Target, the FAD assembly factor SdhE from Candidatus Endolissoclinum faulkneri: MTKALEARKKQLRYRSTHTGSKDTELILGQFANKHLESLGESDLDKYEHLLNIEHNLLYRLITNKKIPDKELDTSVLQMLRMLTLNCIK
Starting binder, a nanobody: QVQLQESGGGLVQAGGSLRLSCAASGSISNLLAMGWYRQAPGKLRELVAAILDTGIARYADSVKGRFTISRDNAKNTVYLQMNSLKAEDTAVYYCNAVVLIRGRLESYWGQGTQVTVSS

A model of the two together, with the target as the first chain:
């Protein structure tokens, strides 16, 4: 793993726990802790895209309260949804 | 690279039961999660049940207490036991699997199986 890739994963891990709401930080933090280290750049791009969208929309997407647009309906989002289904009231 | 085949759908009276199966084949060594979605005509597709590689099962509120997801690792098959069926459970049910292959998360879908609950 290159130093650039390690630095990117470290930054994404930090962002996963600093999203601006407790519920999204819990969900994203658990995902990052379990999976982020093993992801390749393509999935890191998908994950970063999700972190870049508006926080309320992100929350609704990962908690199964909104159907994603085609570009957001990725394997990363699908894993997040299964990981968190009905975990947060 | 992964193929999912649903079976077990059909017509059943309200209050009845059905058991859906989803058999996975192909490159499945790192299966992280499997779940069931459903979509009724004119409605949005919804995730109703999921089972993680740890064995933890999760359910949408609309099916909790009535549906049970389980996994047979020897057969790479996931089951959805649906009890106390209601008319609102009528939908096409889709199996979805998320697999980690060489650092990539891959998602696979079955073709769906119809469940129809008559009153």
């Amino acid at each position: 793993m290159t130093k650039a890739l390690e630095a990117r994963k470290k930054q994404l891990r930090y962002r996963s726990t600093h999203t601006g709401s407790k519920d999204t930080e819990l969900i994203l933090g658990q995902f990052a802790n379990k999976h982020l280290e093993s992801l390749g750049e393509s999935d890191l791009d998908k994950y970063e895209h999700l972190l870049n969208i508006e926080h309320n929309l992100l929350y609704r997407l990962i908690t199964n309260k909104k159907i994603p647009d085609k570009e957001l309906d990725t394997s990363v989002l699908q894993m997040l949804r299964m990981l968190t289904l009905n975990c947060i009231k | 690279q992964v193929q999912l085949q649903e079976s077990g759908g059909g017509l059943v009276q309200a209050g009845g039961s059905l058991r859906l199966s989803c058999a996975a084949s192909g490159s499945i060594s790192n299966l992280l999660a499997m779940g069931w979605y459903r979509q009724a005509p004119g409605k949005l597709r919804e995730l109703v049940a999921a089972i993680l590689d740890t064995g933890i099962a999760r359910y949408a509120d609309s099916v909790k207490g009535r549906f049970t997801i389980s996994r047979d690792n020897a057969k790479n098959t996931v089951y959805l036991q649906m009890n106390s069926l209601k008319a609102e459970d009528t939908a096409v049910y889709y199996c979805n699997a998320v697999v980690l292959i060489r650092g990539r998360l891959e998602s696979y879908w079955g073709q769906g199986t119809q469940v129809t609950v008559s009153s």

Nanobody residues are numbered straight along the chain shown, not by an antibody numbering scheme. Structures and binding outcomes alike are computed here; none has been measured.

Where does the starting nanobody sit? In the model, its three CDR loops and some framework residues cover a largely hydrophobic patch of the target. L32 and A33 in CDR1 pack on the target's M79, and A33 also reaches M82. In CDR2, A50 packs on M82, L52 on L83, and R58 on L85 and C87, while the R58 side chain hydrogen-bonds to the backbone of L83. In CDR3, V98 packs on Q78 and M79, L105 on F31, L39, D43 and V76, and G103 pairs backbone to backbone with G40. Each mutant below is compared with the current lead, which at first is this starting design.

## Mutant 1: T54S

Is T54S likely to strengthen binding?

No, it is probably neutral, and the starting design stays the current lead. T54, in CDR2, only grazes the target's K34, and the smaller S54 has no lasting contact at all. V98 also loses its packing on Q78. Little was resting on T54, which may be why its trimming costs so little.

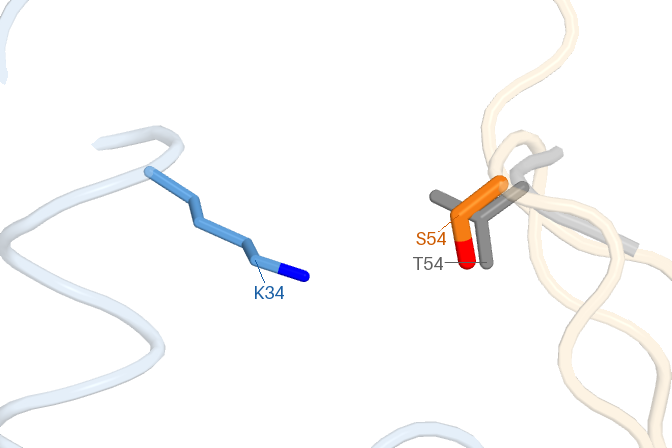
Close-up of T54S near the target's K34, with the old side chain in gray, the new one in orange and the target's residues in blue. Each close-up shows one of several predicted models, with close polar atoms joined by dashes; some don't hold up in repeat predictions, and the text doesn't count them.

## Mutant 2: G103F

I'm tempted to drop G103F from the panel. Would that mean missing a better binder?

No, it is predicted to bind about the same, so the lead does not change. G103, in CDR3, meets the target through its backbone, which hydrogen-bonds to the backbone of G40. F103 keeps that bond, but its large aromatic ring gains no listed contact, and L105 stops packing on D43. Size alone seems to buy nothing here.

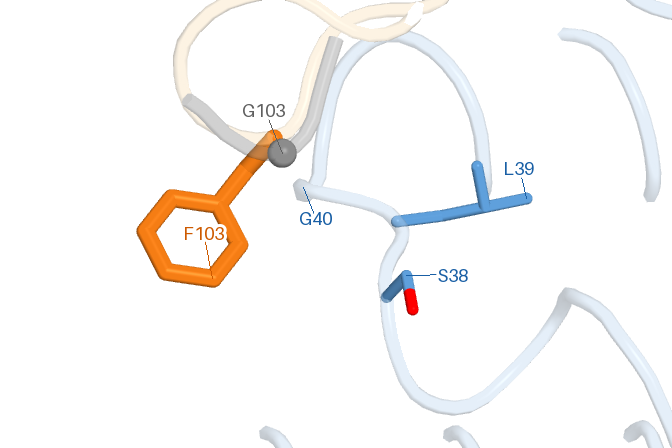
Close-up of G103F beside the target's S38, L39 and G40.

## Mutant 3: L100I

True or false: L100I strengthens binding to the target.

False; predicted binding is essentially unchanged, and the starting design remains the lead. L100, in CDR3, just brushes the target's S38, and I100 brushes S38 and L39. The two side chains are equally hydrophobic and the same size, so a flat result is unsurprising at a position with so little contact.

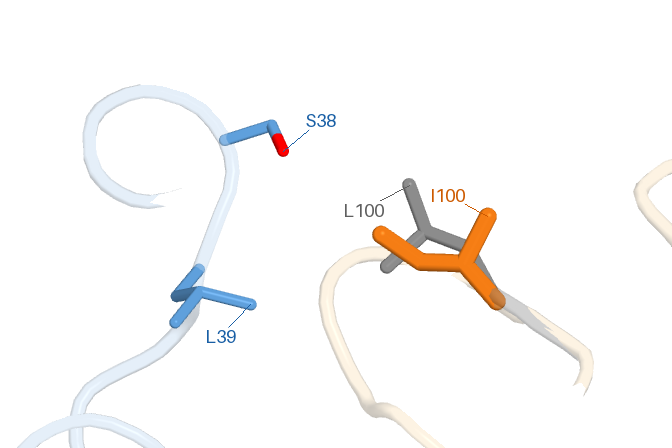
Close-up of L100I beside the target's S38 and L39.

## Mutant 4: G103Q

Answer with up, down, or flat: how does the G103Q variant affect binding?

Up, by prediction, and G103Q becomes the current lead. The backbone pairing with G40 is the same before and after, and the new Q103 side chain shows no contact of its own. Elsewhere, L52 now packs on M82 as well as L83, while V98 loses Q78. These contacts do not clearly explain the gain.

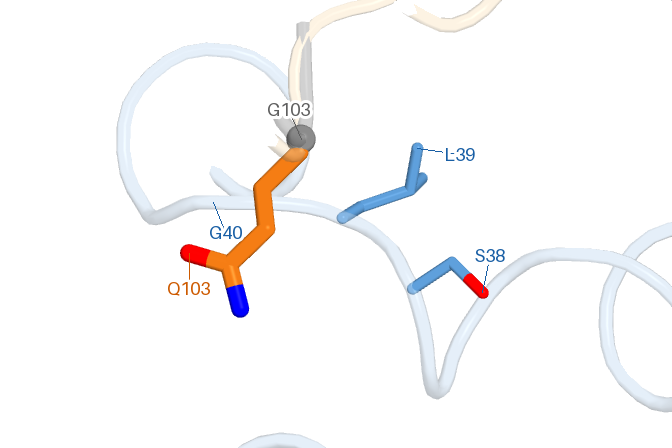
Close-up of G103Q beside the target's S38, L39 and G40.

## Mutant 5: V98I

Is V98I likely to strengthen binding?

Yes, the model expects so, and V98I joins G103Q in the current lead. In that lead, V98 in CDR3 packs on the target's M79. I98 packs on both M79 and M82. The likely reason is size: isoleucine is slightly larger than valine and just as hydrophobic, so it can cover more of a methionine-rich surface.

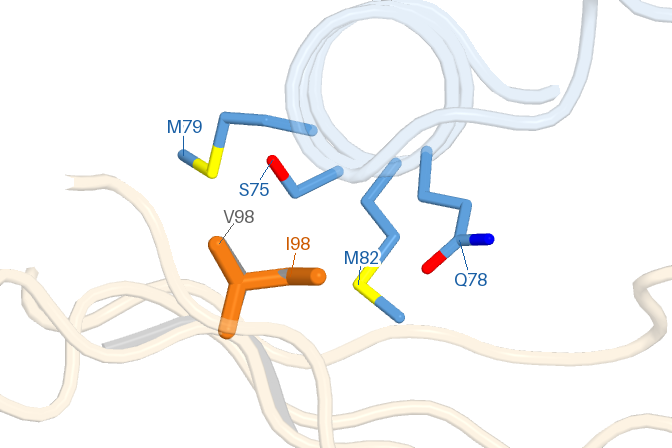
Close-up of V98I among the target's S75, Q78, M79 and M82.

## Mutant 6: L31I, L52F and T54Y

I'm tempted to drop the triple mutant L31I, L52F and T54Y from the panel. Would that mean missing a better binder?

Yes, keep it; it is predicted to bind better, and all three changes enter the current lead. In CDR2, L52 packs on M82 and L83, and F52 adds M79. T54 only skims K34, whereas Y54 packs on it. Residue 31, in CDR1, has no steady contact either way. Nearby, Y37 packs on M82, and both Y37 and N96 hydrogen-bond to Q78, while A33 loses M79, L47 loses R81 and N96 loses M82. The larger aromatic side chains may help by covering more surface, but the changes came together, so none can claim the gain.

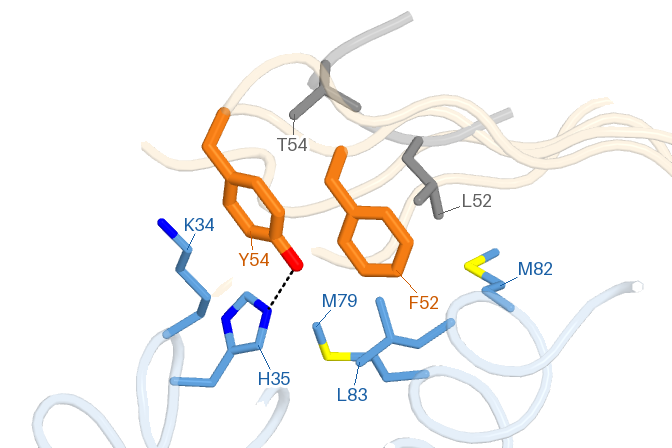
Close-up of L52F and T54Y near the target's K34, H35, M79, M82 and L83.

## Mutant 7: Y54F, R58V and I98Q

True or false: the combination of Y54F, R58V and I98Q strengthens binding to the target.

False; predicted binding gets much weaker, and the lead stands. Before the changes, Y54 packs on K34, R58 packs on L85 and C87 and hydrogen-bonds to the backbone of L83, and I98 packs on Q78, M79 and M82. Afterwards the model finds no placement it trusts, so there are no new contacts to read. This mutant alone cannot say which change does the damage.

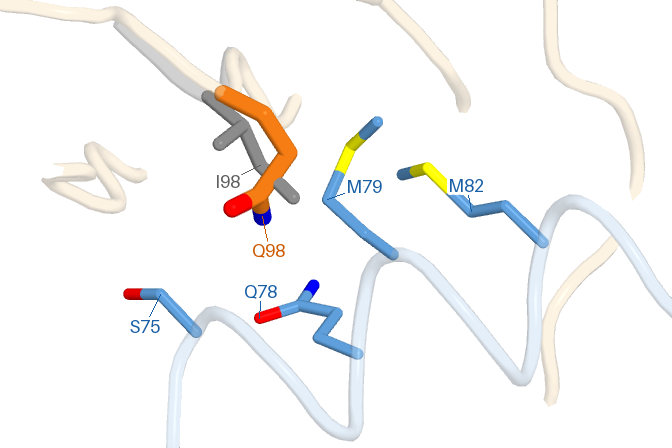
Close-up of I98Q, one of the three changes, among the target's S75, Q78, M79 and M82.

## Mutant 8: I98Q

Answer with up, down, or flat: how does the I98Q variant affect binding?

Down, and by a large predicted margin; the lead keeps I98. This single change is enough to leave the model without a reliable pose. I98 packs on Q78, M79 and M82, and glutamine probably fails there because it puts a polar side chain against the two methionines. So I98Q could by itself account for the previous failure, though Y54F and R58V may also have contributed.

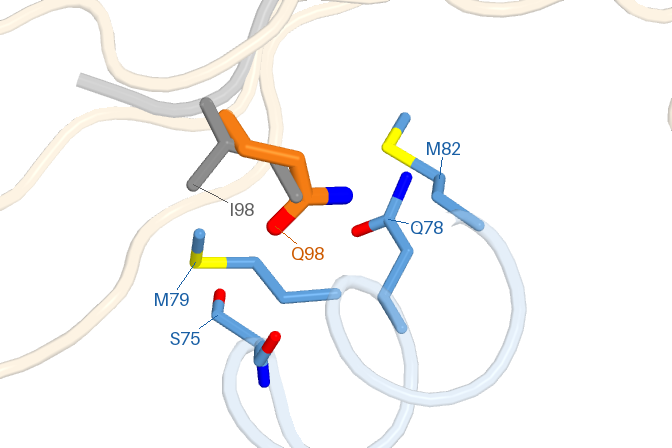
Close-up of I98Q, laid onto the earlier design's pose, among the target's S75, Q78, M79 and M82.

## Mutant 9: A33T

Is A33T likely to strengthen binding?

No, it is probably neutral, and the lead keeps A33. In the current lead, A33 of CDR1 lightly touches M82. The slightly larger T33 packs on M82 more firmly, yet the prediction does not move. Perhaps threonine's added polarity offsets the extra contact.

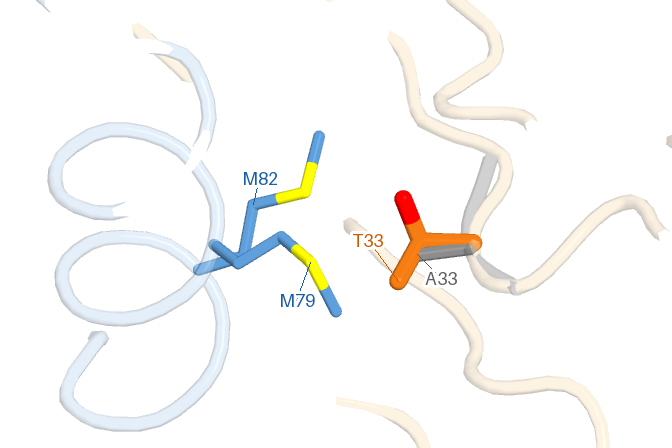
Close-up of A33T near the target's M79 and M82.

## Mutant 10: Y59F

I'm tempted to drop Y59F from the panel. Would that mean missing a better binder?

No, the model puts it level with the lead, which is left as it was. Y59, at the end of CDR2, makes only slight contact with L85 and N86. In the mutant, the backbone of F59 hydrogen-bonds to N86. Losing the tyrosine's hydroxyl seems to cost nothing, presumably because that group was not doing much at the interface.

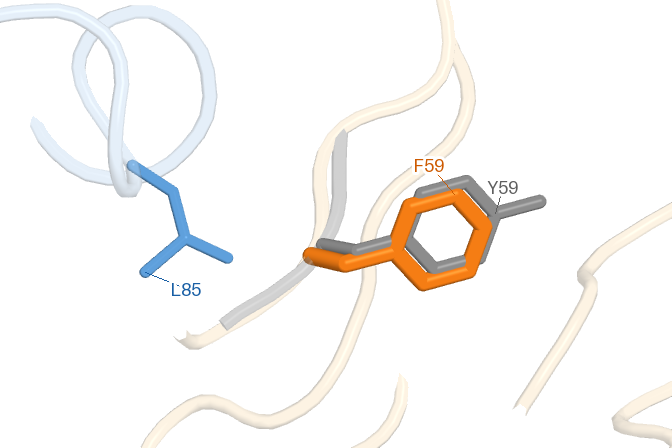
Close-up of Y59F near the target's L85.

## Mutant 11: L105D

True or false: L105D strengthens binding to the target.

False; binding is predicted to get far weaker, so L105 stays in the lead. L105, in CDR3, packs on L39, D43, S75, V76 and M79, and its backbone hydrogen-bonds to D43. With D105 the model gives no dependable pose. The likely trouble is charge: aspartate is negative, a poor match both for the hydrophobic L39, V76 and M79 and for the target's own acidic D43.

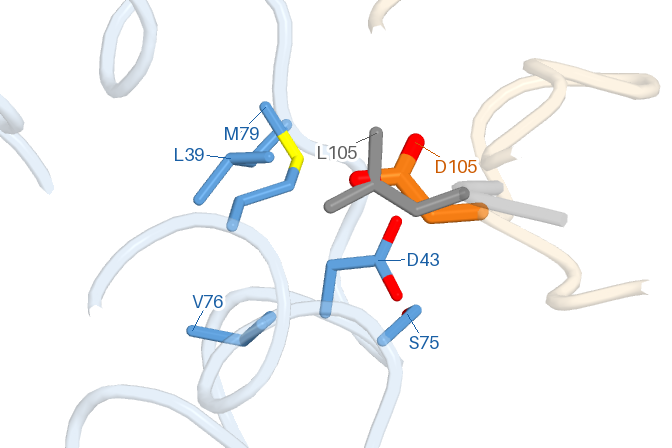
Close-up of L105D among the target's L39, D43, S75, V76 and M79.

## Mutant 12: N96Q, Q103H and L105K

Answer with up, down, or flat: how does the N96Q, Q103H and L105K variant affect binding?

Down, with a large predicted loss, and none of the three changes is carried forward. All sit in CDR3. In the lead, N96 hydrogen-bonds to Q78, Q103 pairs through its backbone with G40, and L105 fills its mostly hydrophobic site. In the mutant no placement is trustworthy. Lysine at 105 is a plausible culprit, being charged where leucine was not, but the three changes are not separated.

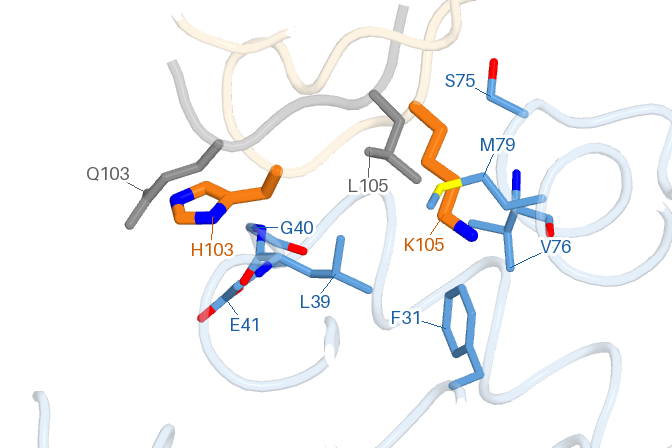
Close-up of L105K and Q103H, laid onto the earlier design's pose, near the target's F31, L39, G40, E41, S75, V76 and M79.

## Mutant 13: A50G, R58Y and L105F

Is the combination of A50G, R58Y and L105F likely to strengthen binding?

No, it probably weakens it severely, and the lead stays put. G50 only brushes M82, where A50 packs on it. Y58 packs on L85 and N86 but loses the hydrogen bond that R58 makes to the backbone of L83. F105 keeps most of leucine's contacts and adds F31 and H35. Y37 and N96 both lose their hydrogen bonds to Q78. Those lost bonds may matter, but the blame cannot be divided among the three changes.

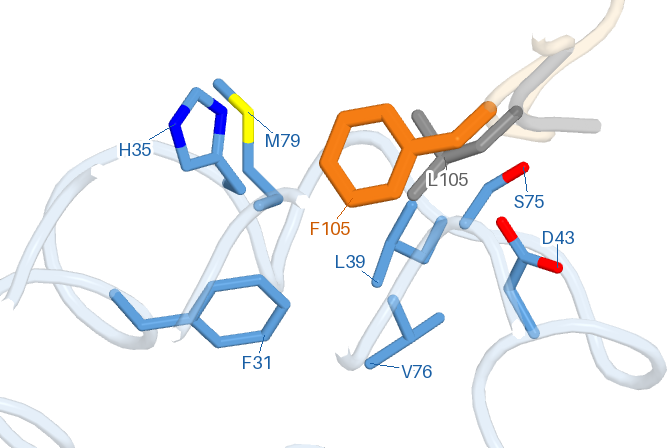
Close-up of L105F, one of the three changes, among the target's F31, H35, L39, D43, S75, V76 and M79.

## Mutant 14: L105H

I'm tempted to drop L105H from the panel. Would that mean missing a better binder?

No, drop it; predicted binding declines sharply, and L105 remains in the lead. H105 still packs on L39 and M79, adds F31 and H35, and its backbone hydrogen-bonds to D43 and S75. It no longer packs on V76, D43 or S75. Histidine is more polar than leucine, which probably suits this site less well, though the contacts alone would not foretell so large a drop.

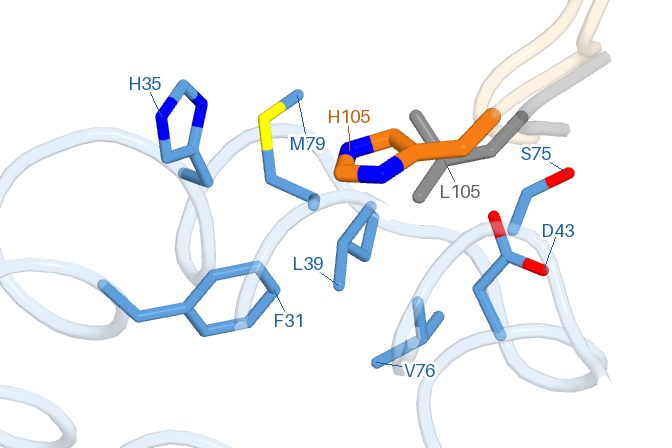
Close-up of L105H among the target's F31, H35, L39, D43, S75, V76 and M79.

## Mutant 15: Q103D

True or false: Q103D strengthens binding to the target.

False; predicted binding is essentially unchanged, and the lead keeps Q103. D103 holds the same backbone pairing with G40 and also packs on that glycine. Since the main contact here belongs to the backbone, it makes sense that the side chain can vary, even to a charged one.

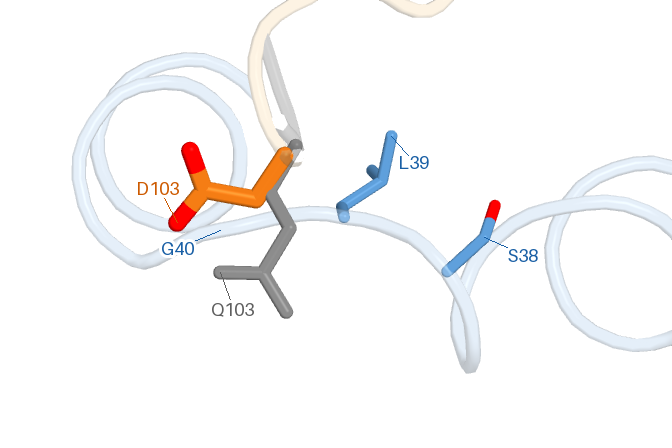
Close-up of Q103D beside the target's S38, L39 and G40.

## Mutant 16: R58T

Answer with up, down, or flat: how does the R58T variant affect binding?

Down, by prediction, so R58 stays in the lead. R58, in CDR2, packs on L85 and C87 while its side chain hydrogen-bonds to the backbone of L83. T58 bonds to the backbone of M82 instead, and packs on L85 and N86 but not C87. Threonine is much shorter than arginine, and that lost reach is the likely cost.

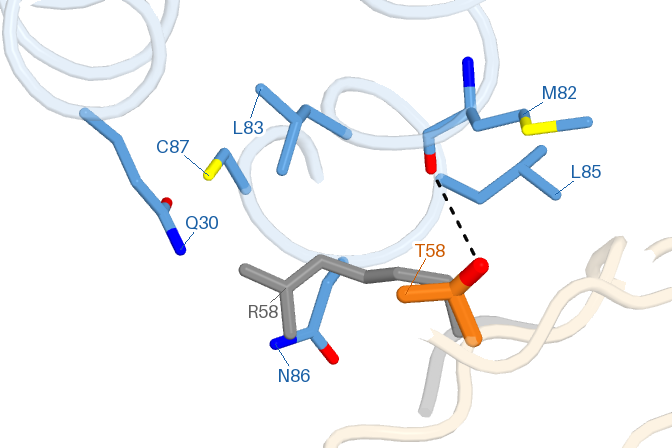
Close-up of R58T near the target's Q30, M82, L83, L85, N86 and C87.

## Mutant 17: F52V

Is F52V likely to strengthen binding?

No, it probably weakens it, and the lead keeps F52. F52 packs on M79, M82 and L83, while V52 holds only M82 and L83. Y37 loses both its hydrogen bond to Q78 and its packing on M82, and Y54 no longer packs on K34. A33 regains M79, L47 regains R81 and D61 bonds to N86, apparently without making up the difference. Valine is probably too small to fill phenylalanine's place.

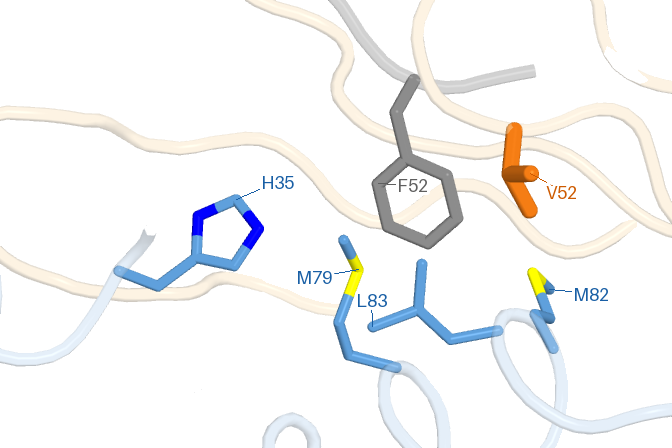
Close-up of F52V near the target's H35, M79, M82 and L83.

## Mutant 18: G35W, Y54L and R58I

I'm tempted to drop the triple mutant G35W, Y54L and R58I from the panel. Would that mean missing a better binder?

No, drop it; the model expects a steep decline, and the lead is untouched. G35, in CDR1, lightly touches M82, Y54 packs on K34, and R58 holds L83, L85 and C87. No pose of the mutant earns confidence. Tryptophan is far bulkier than glycine and may not fit, while R58I gives up a side chain already seen to matter. The three effects remain tangled.

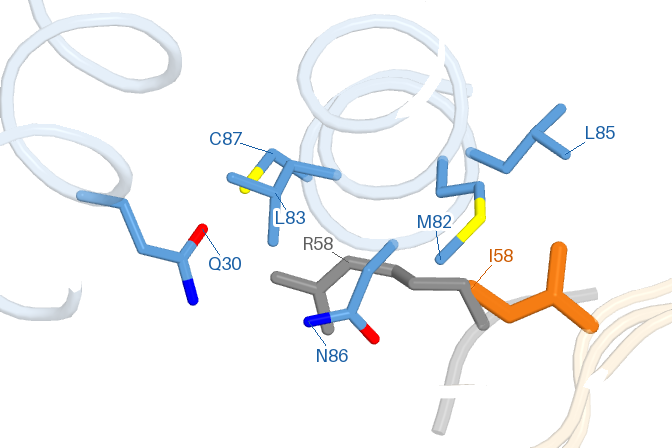
Close-up of R58I, one of the three changes, near the target's Q30, M82, L83, L85, N86 and C87.

## Mutant 19: F52Y

True or false: F52Y strengthens binding to the target.

False; predicted binding gets far weaker, and F52 stays. Y52 packs only on L83, losing M79 and M82. Y37 again loses its contacts with Q78 and M82, and N96 its hydrogen bond to Q78. New contacts appear from D61 to N86, from N96 to M82 and from the backbone of L105 to S75. Tyrosine is phenylalanine plus a hydroxyl, so that added polarity is probably unwelcome beside the methionines.

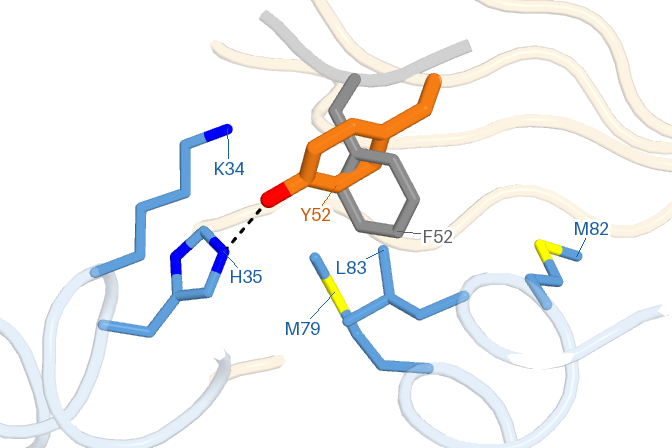
Close-up of F52Y near the target's K34, H35, M79, M82 and L83.

## What does this target want from a binder?

The best design overall is the lead set by mutant 6. It carries L31I, L52F, T54Y, V98I and G103Q, and is predicted to bind far better than the start.

Final design: QVQLQESGGGLVQAGGSLRLSCAASGSISNILAMGWYRQAPGKLRELVAAIFDYGIARYADSVKGRFTISRDNAKNTVYLQMNSLKAEDTAVYYCNAIVLIRQRLESYWGQGTQVTVSS

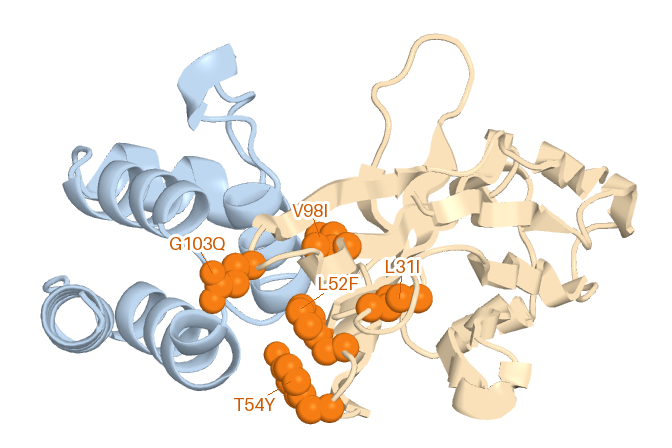
The whole final complex, with the target in pale blue, the binder in pale orange and the side chains that differ from the start as orange spheres.

The predictions favor hydrophobic side chains at the binder's centre. Position 98 faces the target's Q78, M79 and M82 and does best with isoleucine: valine is weaker and glutamine ruinous. Position 105 sits by L39, V76 and M79 and favors leucine. Aspartate and histidine each fail there alone, while lysine and phenylalanine appear only in failed combinations, so their own effects are unknown.

Position 52 favors phenylalanine, which spans M79, M82 and L83. Valine is predicted to be worse and tyrosine much worse, so both shrinking the side chain and adding a hydroxyl are best avoided. Leucine was replaced only alongside other changes, so that comparison is less certain.

Position 58 favors arginine, long enough to pack on L85 and C87 while bonding to the backbone of L83. Threonine is weaker; valine, tyrosine and isoleucine were tried only in groups that failed. At position 54, tyrosine packs on K34, but its benefit was never isolated.

Position 103 mainly needs its backbone pairing with G40. Glutamine is predicted to beat glycine, phenylalanine merely matches glycine, and aspartate matches glutamine. The conservative changes tried at 33, 59 and 100 make little difference. N96, which bonds to Q78, was changed only within a failed group, so keeping it is the cautious choice.